Student: How does a nanobody grip a site on the tellurite resistance protein TehB from Enterobacteriaceae, where greasy side chains lie among charged ones across strands and loops?

The target sequence is MLRIPENFVHSRSTPFWNQDTAPKALFTHHNTKAHVYGRLSVMQGAVRYFGFPDGDATEPDVEVVIEAGSFGISPPQKWHRIEPVDRRYLFQYRFLRRSRCHP

The starting nanobody is QVQLQESGGGLVQAGGSLRLSCAASERLSSIHWVGWFRQGPGKEREFAAAIIVETGTTYYADSVKGRFTISRDNDKNTVYLQMNSLKPDDTAVYYCAAEVWDPDRGQSDFVGTPYWGQGTQVTVSS

Structure prediction before any mutation:
Amino acid sequence: MLRIPENFVHSRSTPFWNQDTAPKALFTHHNTKAHVYGRLSVMQGAVRYFGFPDGDATEPDVEVVIEAGSFGISPPQKWHRIEPVDRRYLFQYRFLRRSRCHP
Amino acid sequence: QVQLQESGGGLVQAGGSLRLSCAASERLSSIHWVGWFRQGPGKEREFAAAIIVETGTTYYADSVKGRFTISRDNDKNTVYLQMNSLKPDDTAVYYCAAEVWDPDRGQSDFVGTPYWGQGTQVTVSS
């Protein structure tokens, strides 16, 4: 699913991270829990997103560039990493979880 | 869809000031962040400033920090960019952009785009 389903709602956001504050773990393989979508909003610089079929894979099955002013979607449990394209950057993750209340 | 309309651009001498406005077509409460981006002659579009609407937290590119101030007026659904101590290097088309809270809007494949205004020209003469 490339679109976040209607029954998912905002859970939390990280700060906007820059080159001085970004956790190193973002640049290594990681994933979200089941039923959690990640939304990567890029404000400054560009960020390359690599998605993997599983946590052991060395070859990505997804490779996209998220330009400044754009965002990317990471599905639940998708193993991925990101790589800044530019030395100076600014980006944020938002996390969305399935709501127990249906509209 | 959110529509964004920039205004306030123009010709100004170095050292002068301008205030840009970005009027949104819906309440700012539906918007997560508003940002100003600029594209100078022969340059790629670059980030200038942003505000997180809910908290008022602001971010600035190093090149404008201390000279530019981003702010918002929720009653007017408008975000402002006050630009002081302008330099010829600040000459650019200035665009505002906004990402809304609704996660479905602007999405395609793995990458989506926020809403963009049409831009307003700022020209700083020496």

Tutor: It has to cover nonpolar surface without leaving buried polar groups unpartnered. Every structure and binding outcome here is computed, and none is measured. Numbering runs sequentially along each chain, with no antibody scheme.

Student: Each mutant is made from the best design so far, the incumbent. What does F110D do? In CDR3, Phe110 touches target Leu2, Val62 and Pro75 and pairs backbones with Ile73.

Tutor: It scores far below the starting design. Asp110 forms a salt bridge with target Arg3, and the pose shifts. A charge probably suits the original nonpolar patch poorly.

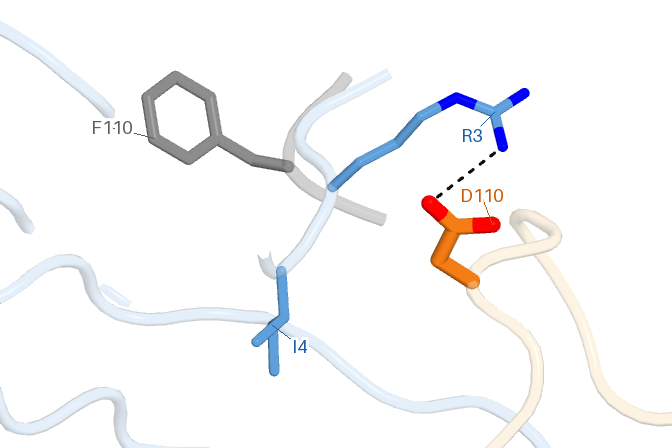
F110D near target Arg3 and Ile4, with the old binder laid onto the new pose, the old side chain gray, the new orange and target residues blue. Each close-up shows one of several predicted models, with close polar atoms joined by dashes; the text goes by what most predictions agree on, which may be fewer bonds.

Student: And D109A? Asp109 in CDR3 only grazes target Leu2.

Tutor: It scores about level, so the incumbent stays. Ala109 brushes target Leu2 and Ile73, apparently too lightly to matter.

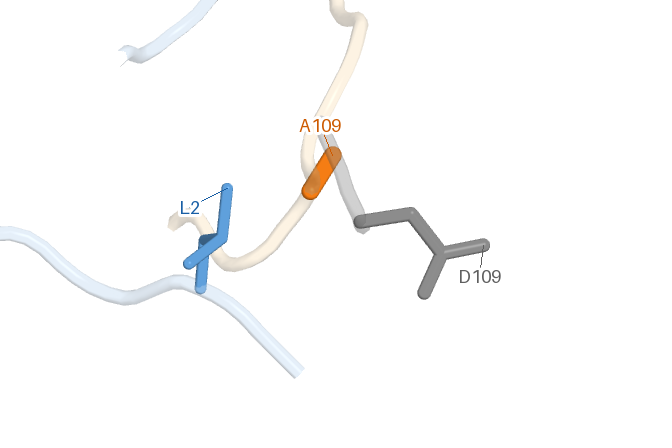
D109A beside target Leu2.

Student: What about V100L? Val100 in CDR3 scarcely reaches target Arg39 and Arg94.

Tutor: This mutant scores above the incumbent and replaces it. The Leu100 backbone hydrogen-bonds to target Arg94, and binder Pro103 settles against both arginines. The benefit may come from how the loop sits.

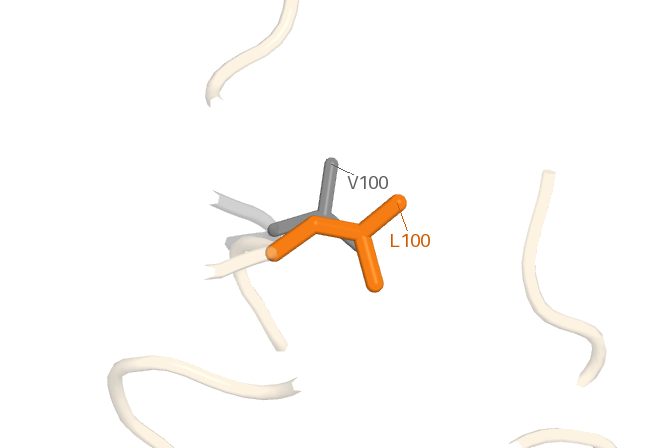
V100L, with no target residue close enough to draw.

Student: D109S returns to Asp109, still at the edge of target Leu2.

Tutor: The two designs roughly tie, and Asp109 stays. Ser109 makes the same faint contact, suggesting that the charge contributes little.

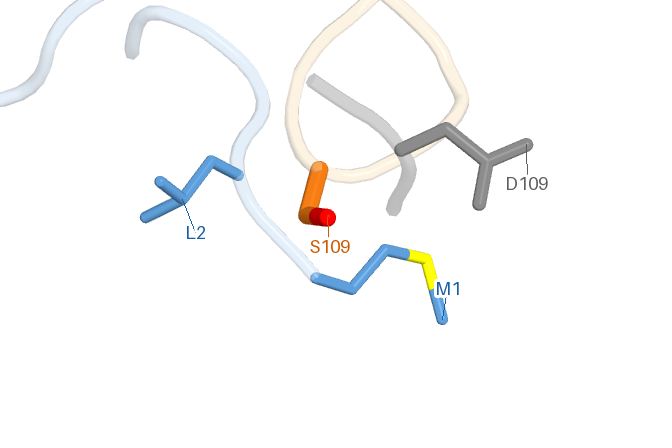
D109S near target Met1 and Leu2.

Student: In CDR2, Tyr59 rests on target Phe16 and Leu90. How does Y59V fare?

Tutor: It scores below the incumbent. Val59 touches the same pair but may cover them less fully, and some CDR3 contacts also disappear.

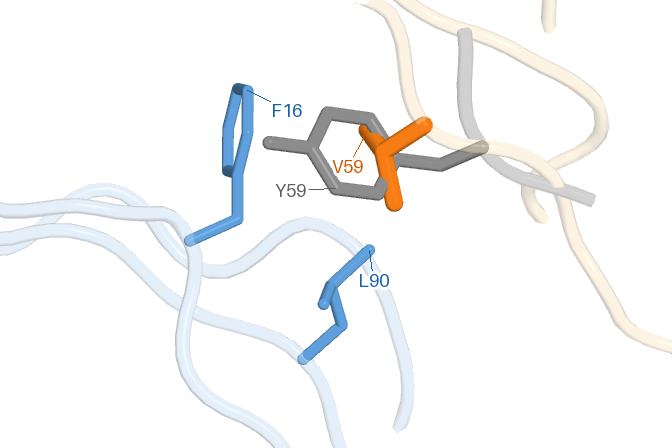
Y59V with target Phe16 and Leu90.

Student: And R105I? In the incumbent's CDR3, Arg105 lies against target Arg3, pairs backbones with Ile4, hydrogen-bonds to the Pro5 and Phe8 backbones and forms a salt bridge with Glu6.

Tutor: That swap scores below the incumbent. Ile105 finds no lasting contact, probably because a hydrocarbon cannot replace arginine's charge and hydrogen-bond donors.

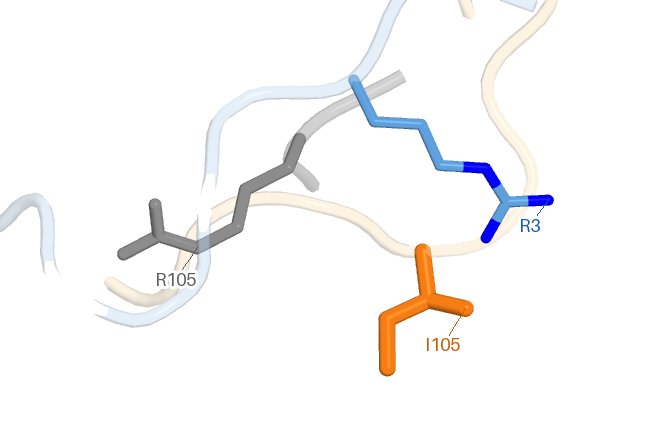
R105I near target Arg3, with the old binder laid onto the new pose.

Student: Gly112 in CDR3 pairs backbones with target Phe71. What happens with G112M?

Tutor: The mutant scores below the incumbent. Met112 keeps that bond and adds packing against target Phe71 and Ile73, while binder Gln107 loses its backbone bond to target Arg3. These contacts don't clearly explain the drop.

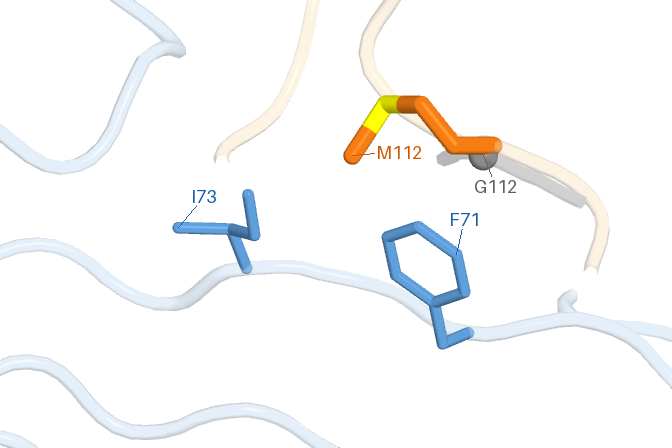
G112M with target Phe71 and Ile73.

Student: What of H32T in CDR1? His32 hydrogen-bonds to target Gln92 and leans on Arg94.

Tutor: It scores about even and is not kept. Thr32 only skims target Arg94, so the histidine's contacts seem dispensable.

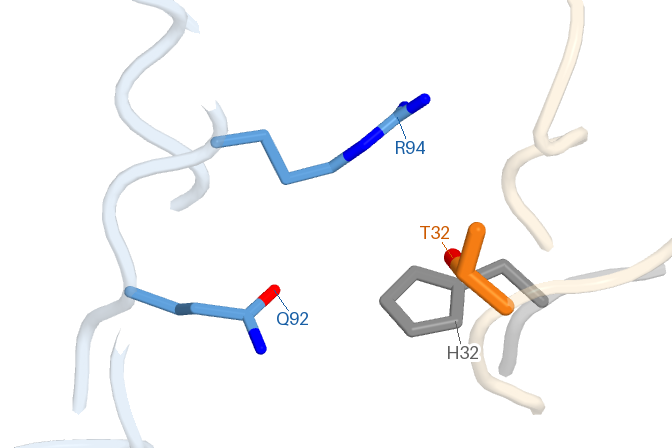
H32T near target Gln92 and Arg94.

Student: And H32W, putting a larger ring by those same target residues?

Tutor: Again the mutant scores about level, and His32 remains. Trp32 keeps the hydrogen bond and spreads over target His10, Ser13, Gln92 and Arg94. Extra contact here apparently adds little to predicted binding.

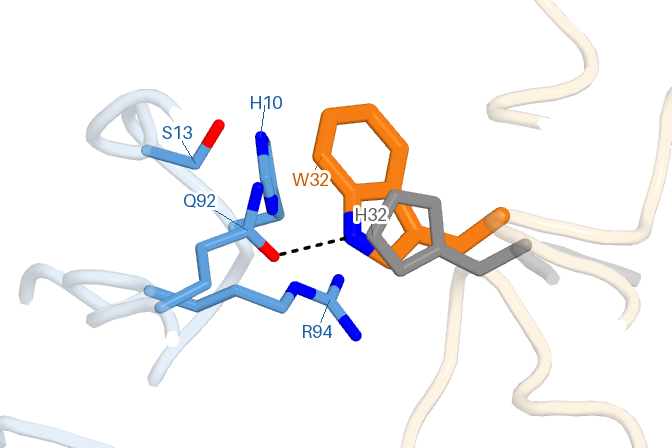
H32W among target His10, Ser13, Gln92 and Arg94.

Student: Glu99 in CDR3 forms salt bridges with target Arg39 and Arg94 and hydrogen-bonds to Ser41. What does E99Y do?

Tutor: It scores far below the incumbent. Tyr99 turns toward target Gly69, Ser70 and Phe71, hydrogen-bonding to the backbones of the first two. That probably cannot compensate for depriving the arginines of their countercharge.

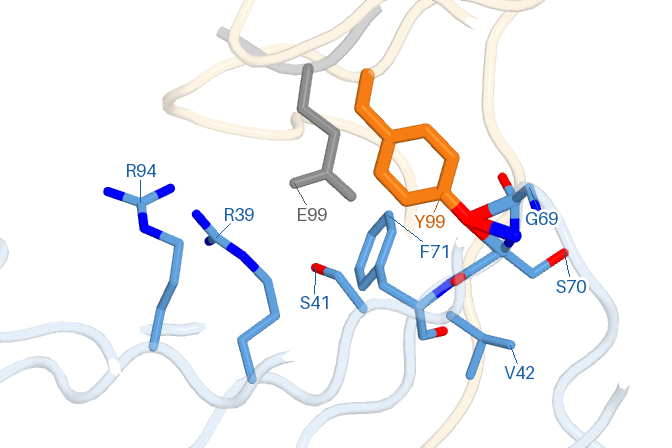
E99Y with target Arg39, Ser41, Gly69, Ser70, Phe71 and Arg94.

Student: And E99D, shortening the side chain that meets those arginines?

Tutor: It scores above the incumbent and is carried forward. Asp99 keeps both salt bridges but lacks the bond to target Ser41. The shorter acid may hold its charge in place with less flexibility to lose.

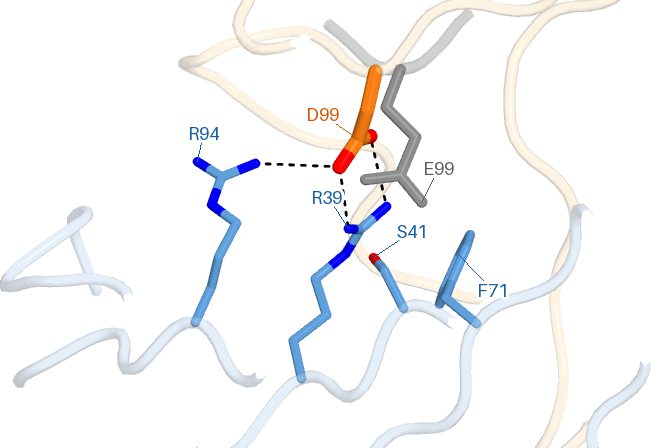
E99D with target Arg39, Ser41, Phe71 and Arg94.

Student: How about Q107D? Gln107 in CDR3 pairs backbones with target Arg3.

Tutor: It scores much the same, leaving the incumbent in place. Asp107 merely brushes target Met1, Leu2 and Arg3, so that backbone bond seems to matter little.

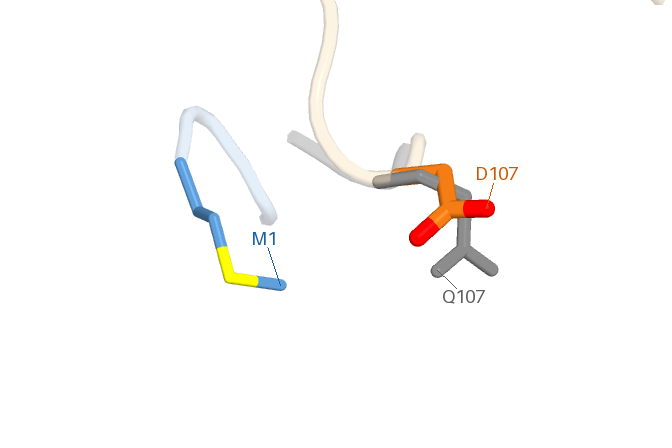
Q107D near target Met1.

Student: Trp33 in CDR1 lies against target Phe16 and Met43. What follows from W33N?

Tutor: This mutant scores far below the incumbent. Asn33 still touches target Phe16 and hydrogen-bonds to Gln92, but loses Met43, and the pose shifts. The broad ring probably seats the binder on this nonpolar patch.

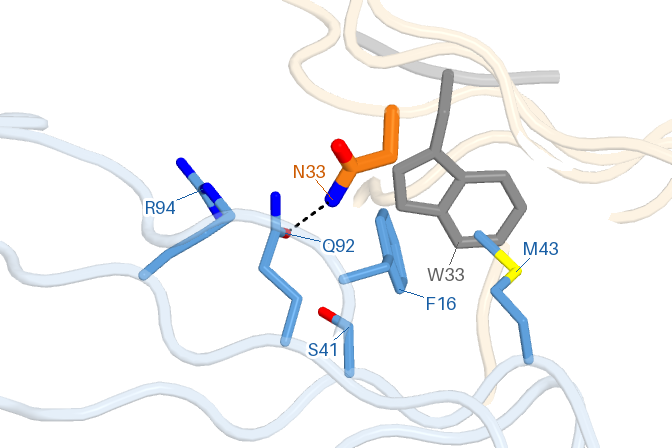
W33N with target Phe16, Met43 and Gln92.

Student: And F110P? Phe110 now touches target Leu2, Tyr49 and Val64, and still pairs backbones with Ile73.

Tutor: It scores about even, so Phe110 stays. Pro110 keeps only the contact with target Val64. Since both ring and backbone bond can go, aspartate's earlier penalty more likely reflects its charge.

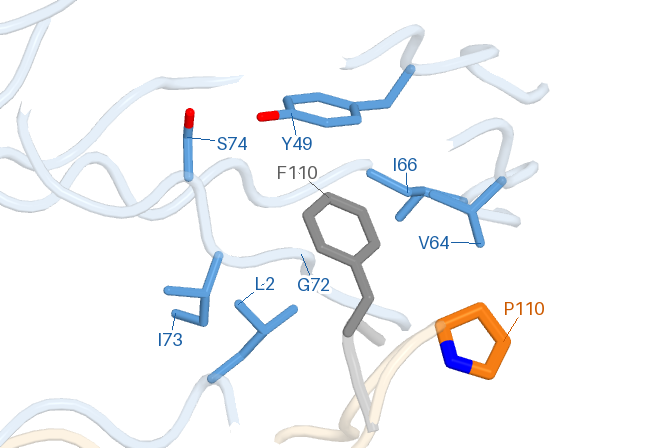
F110P with target Leu2, Tyr49, Val64 and Ile73.

Student: What about D104N? Asp104 in CDR3 touches target Phe71, and its backbone hydrogen-bonds to Arg39.

Tutor: The swap scores about level and is not adopted. Asn104 instead meets target Arg3 and Ile4, bonding to the latter's backbone, in what looks like an even trade.

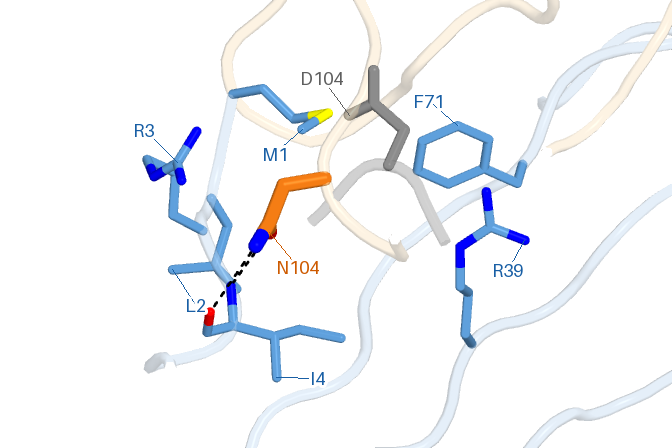
D104N with target Arg3, Ile4, Arg39 and Phe71.

Student: G112Y revisits Gly112, the backbone partner of target Phe71. How does it compare?

Tutor: It roughly ties, and glycine remains. Like methionine, Tyr112 keeps the pairing and covers target Phe71 and Ile73, but it also hydrogen-bonds to Arg39. That bond may offset a cost of fitting a side chain here.

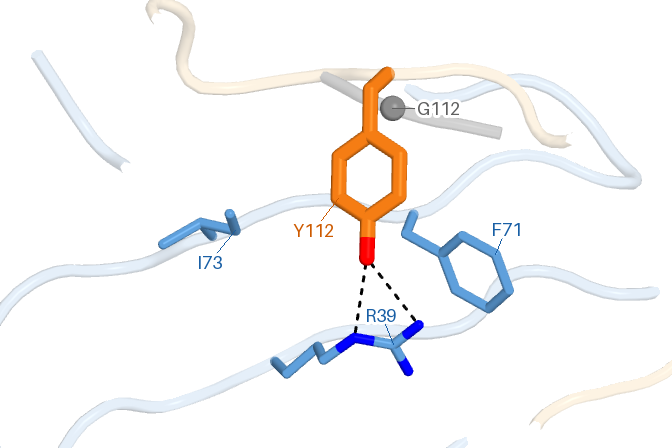
G112Y with target Arg39, Phe71 and Ile73.

Student: Ser108 in CDR3 touches target Met1. What does S108Y do?

Tutor: Scoring above the incumbent, this mutant takes its place. Tyr108 pairs backbones with target Leu2 and lies across Phe71 and Ile73. It plausibly covers nonpolar strand surface while securing the target's N-terminal segment.

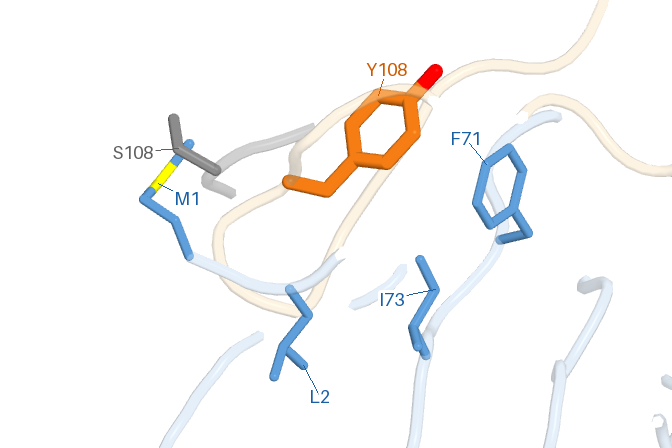
S108Y with target Met1, Leu2, Phe71 and Ile73.

Student: And R105S? Arg105 lies along target Ile4, Pro5 and Glu6, retaining its salt bridge and its bonds to the Pro5 and Phe8 backbones.

Tutor: It scores below the incumbent. Ser105 makes only a backbone hydrogen bond to target Arg3. Like isoleucine, it presumably lacks the reach and charge for arginine's network.

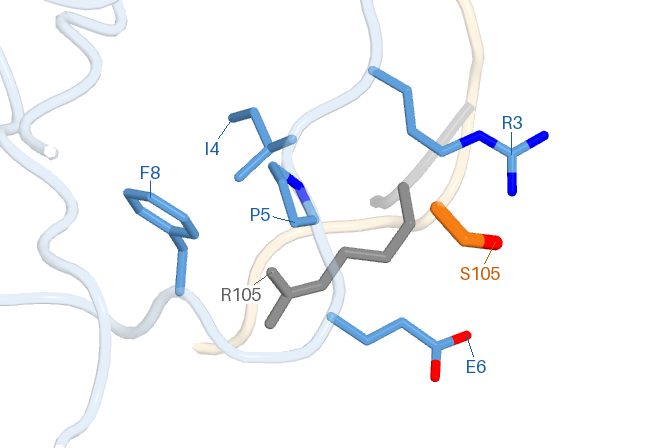
R105S with target Arg3, Ile4, Pro5, Glu6 and Phe8.

Student: What about G35E? Gly35 in CDR1 has no persistent target contact.

Tutor: That mutant scores far below the incumbent. Glu35 presses against target Met43, while binder Phe37, Phe47 and Tyr59 lose packing against target Met43, Leu90 and Phe16, respectively. Added bulk and charge probably disrupt this nonpolar cluster.

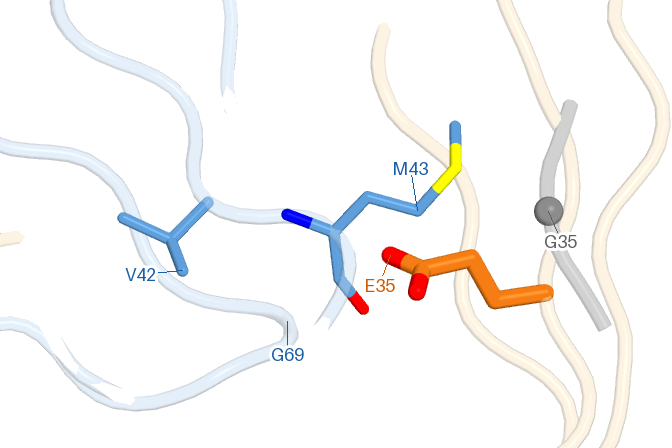
G35E with target Val42, Met43 and Gly69.

Student: Which design is best overall?

Tutor: E99D/V100L/S108Y, which scores far above the start and has a confidently predicted interface. Its sequence is QVQLQESGGGLVQAGGSLRLSCAASERLSSIHWVGWFRQGPGKEREFAAAIIVETGTTYYADSVKGRFTISRDNDKNTVYLQMNSLKPDDTAVYYCAADLWDPDRGQYDFVGTPYWGQGTQVTVSS

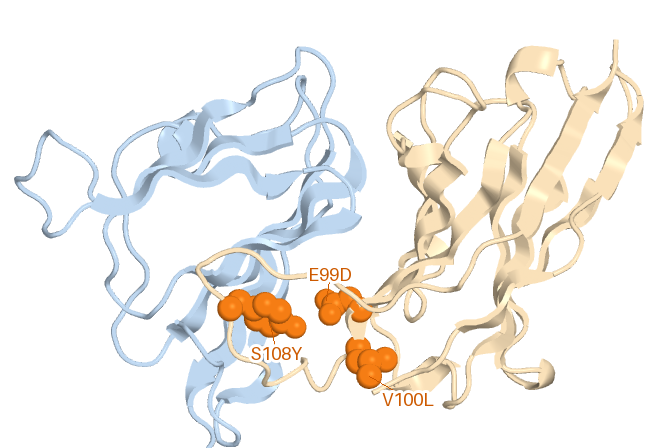
The final complex, with the target pale blue, the binder pale orange and the E99D/V100L/S108Y side chains as orange spheres.

Student: So what does this target want from a binder?

Tutor: The predictions favor aromatic cover over target Phe16, Met43 and Leu90, supplied by binder Trp33 and Tyr59 alongside framework Phe37 and Phe47. They also favor matched charges: an acid at binder position 99, preferably aspartate, for target Arg39 and Arg94, and binder Arg105 for target Glu6 and the nearby backbone. Leucine is preferred to valine at binder position 100, and Tyr108 suits target Phe71 and Ile73.

Binder positions 32, 104, 107 and 109 tolerate the swaps tried without gaining, and neither larger residue improves on Gly112. The predictions argue against shrinking Trp33 or Tyr59, removing the charge at 99 or 105, or placing an acid against the nonpolar surfaces facing 35 and 110.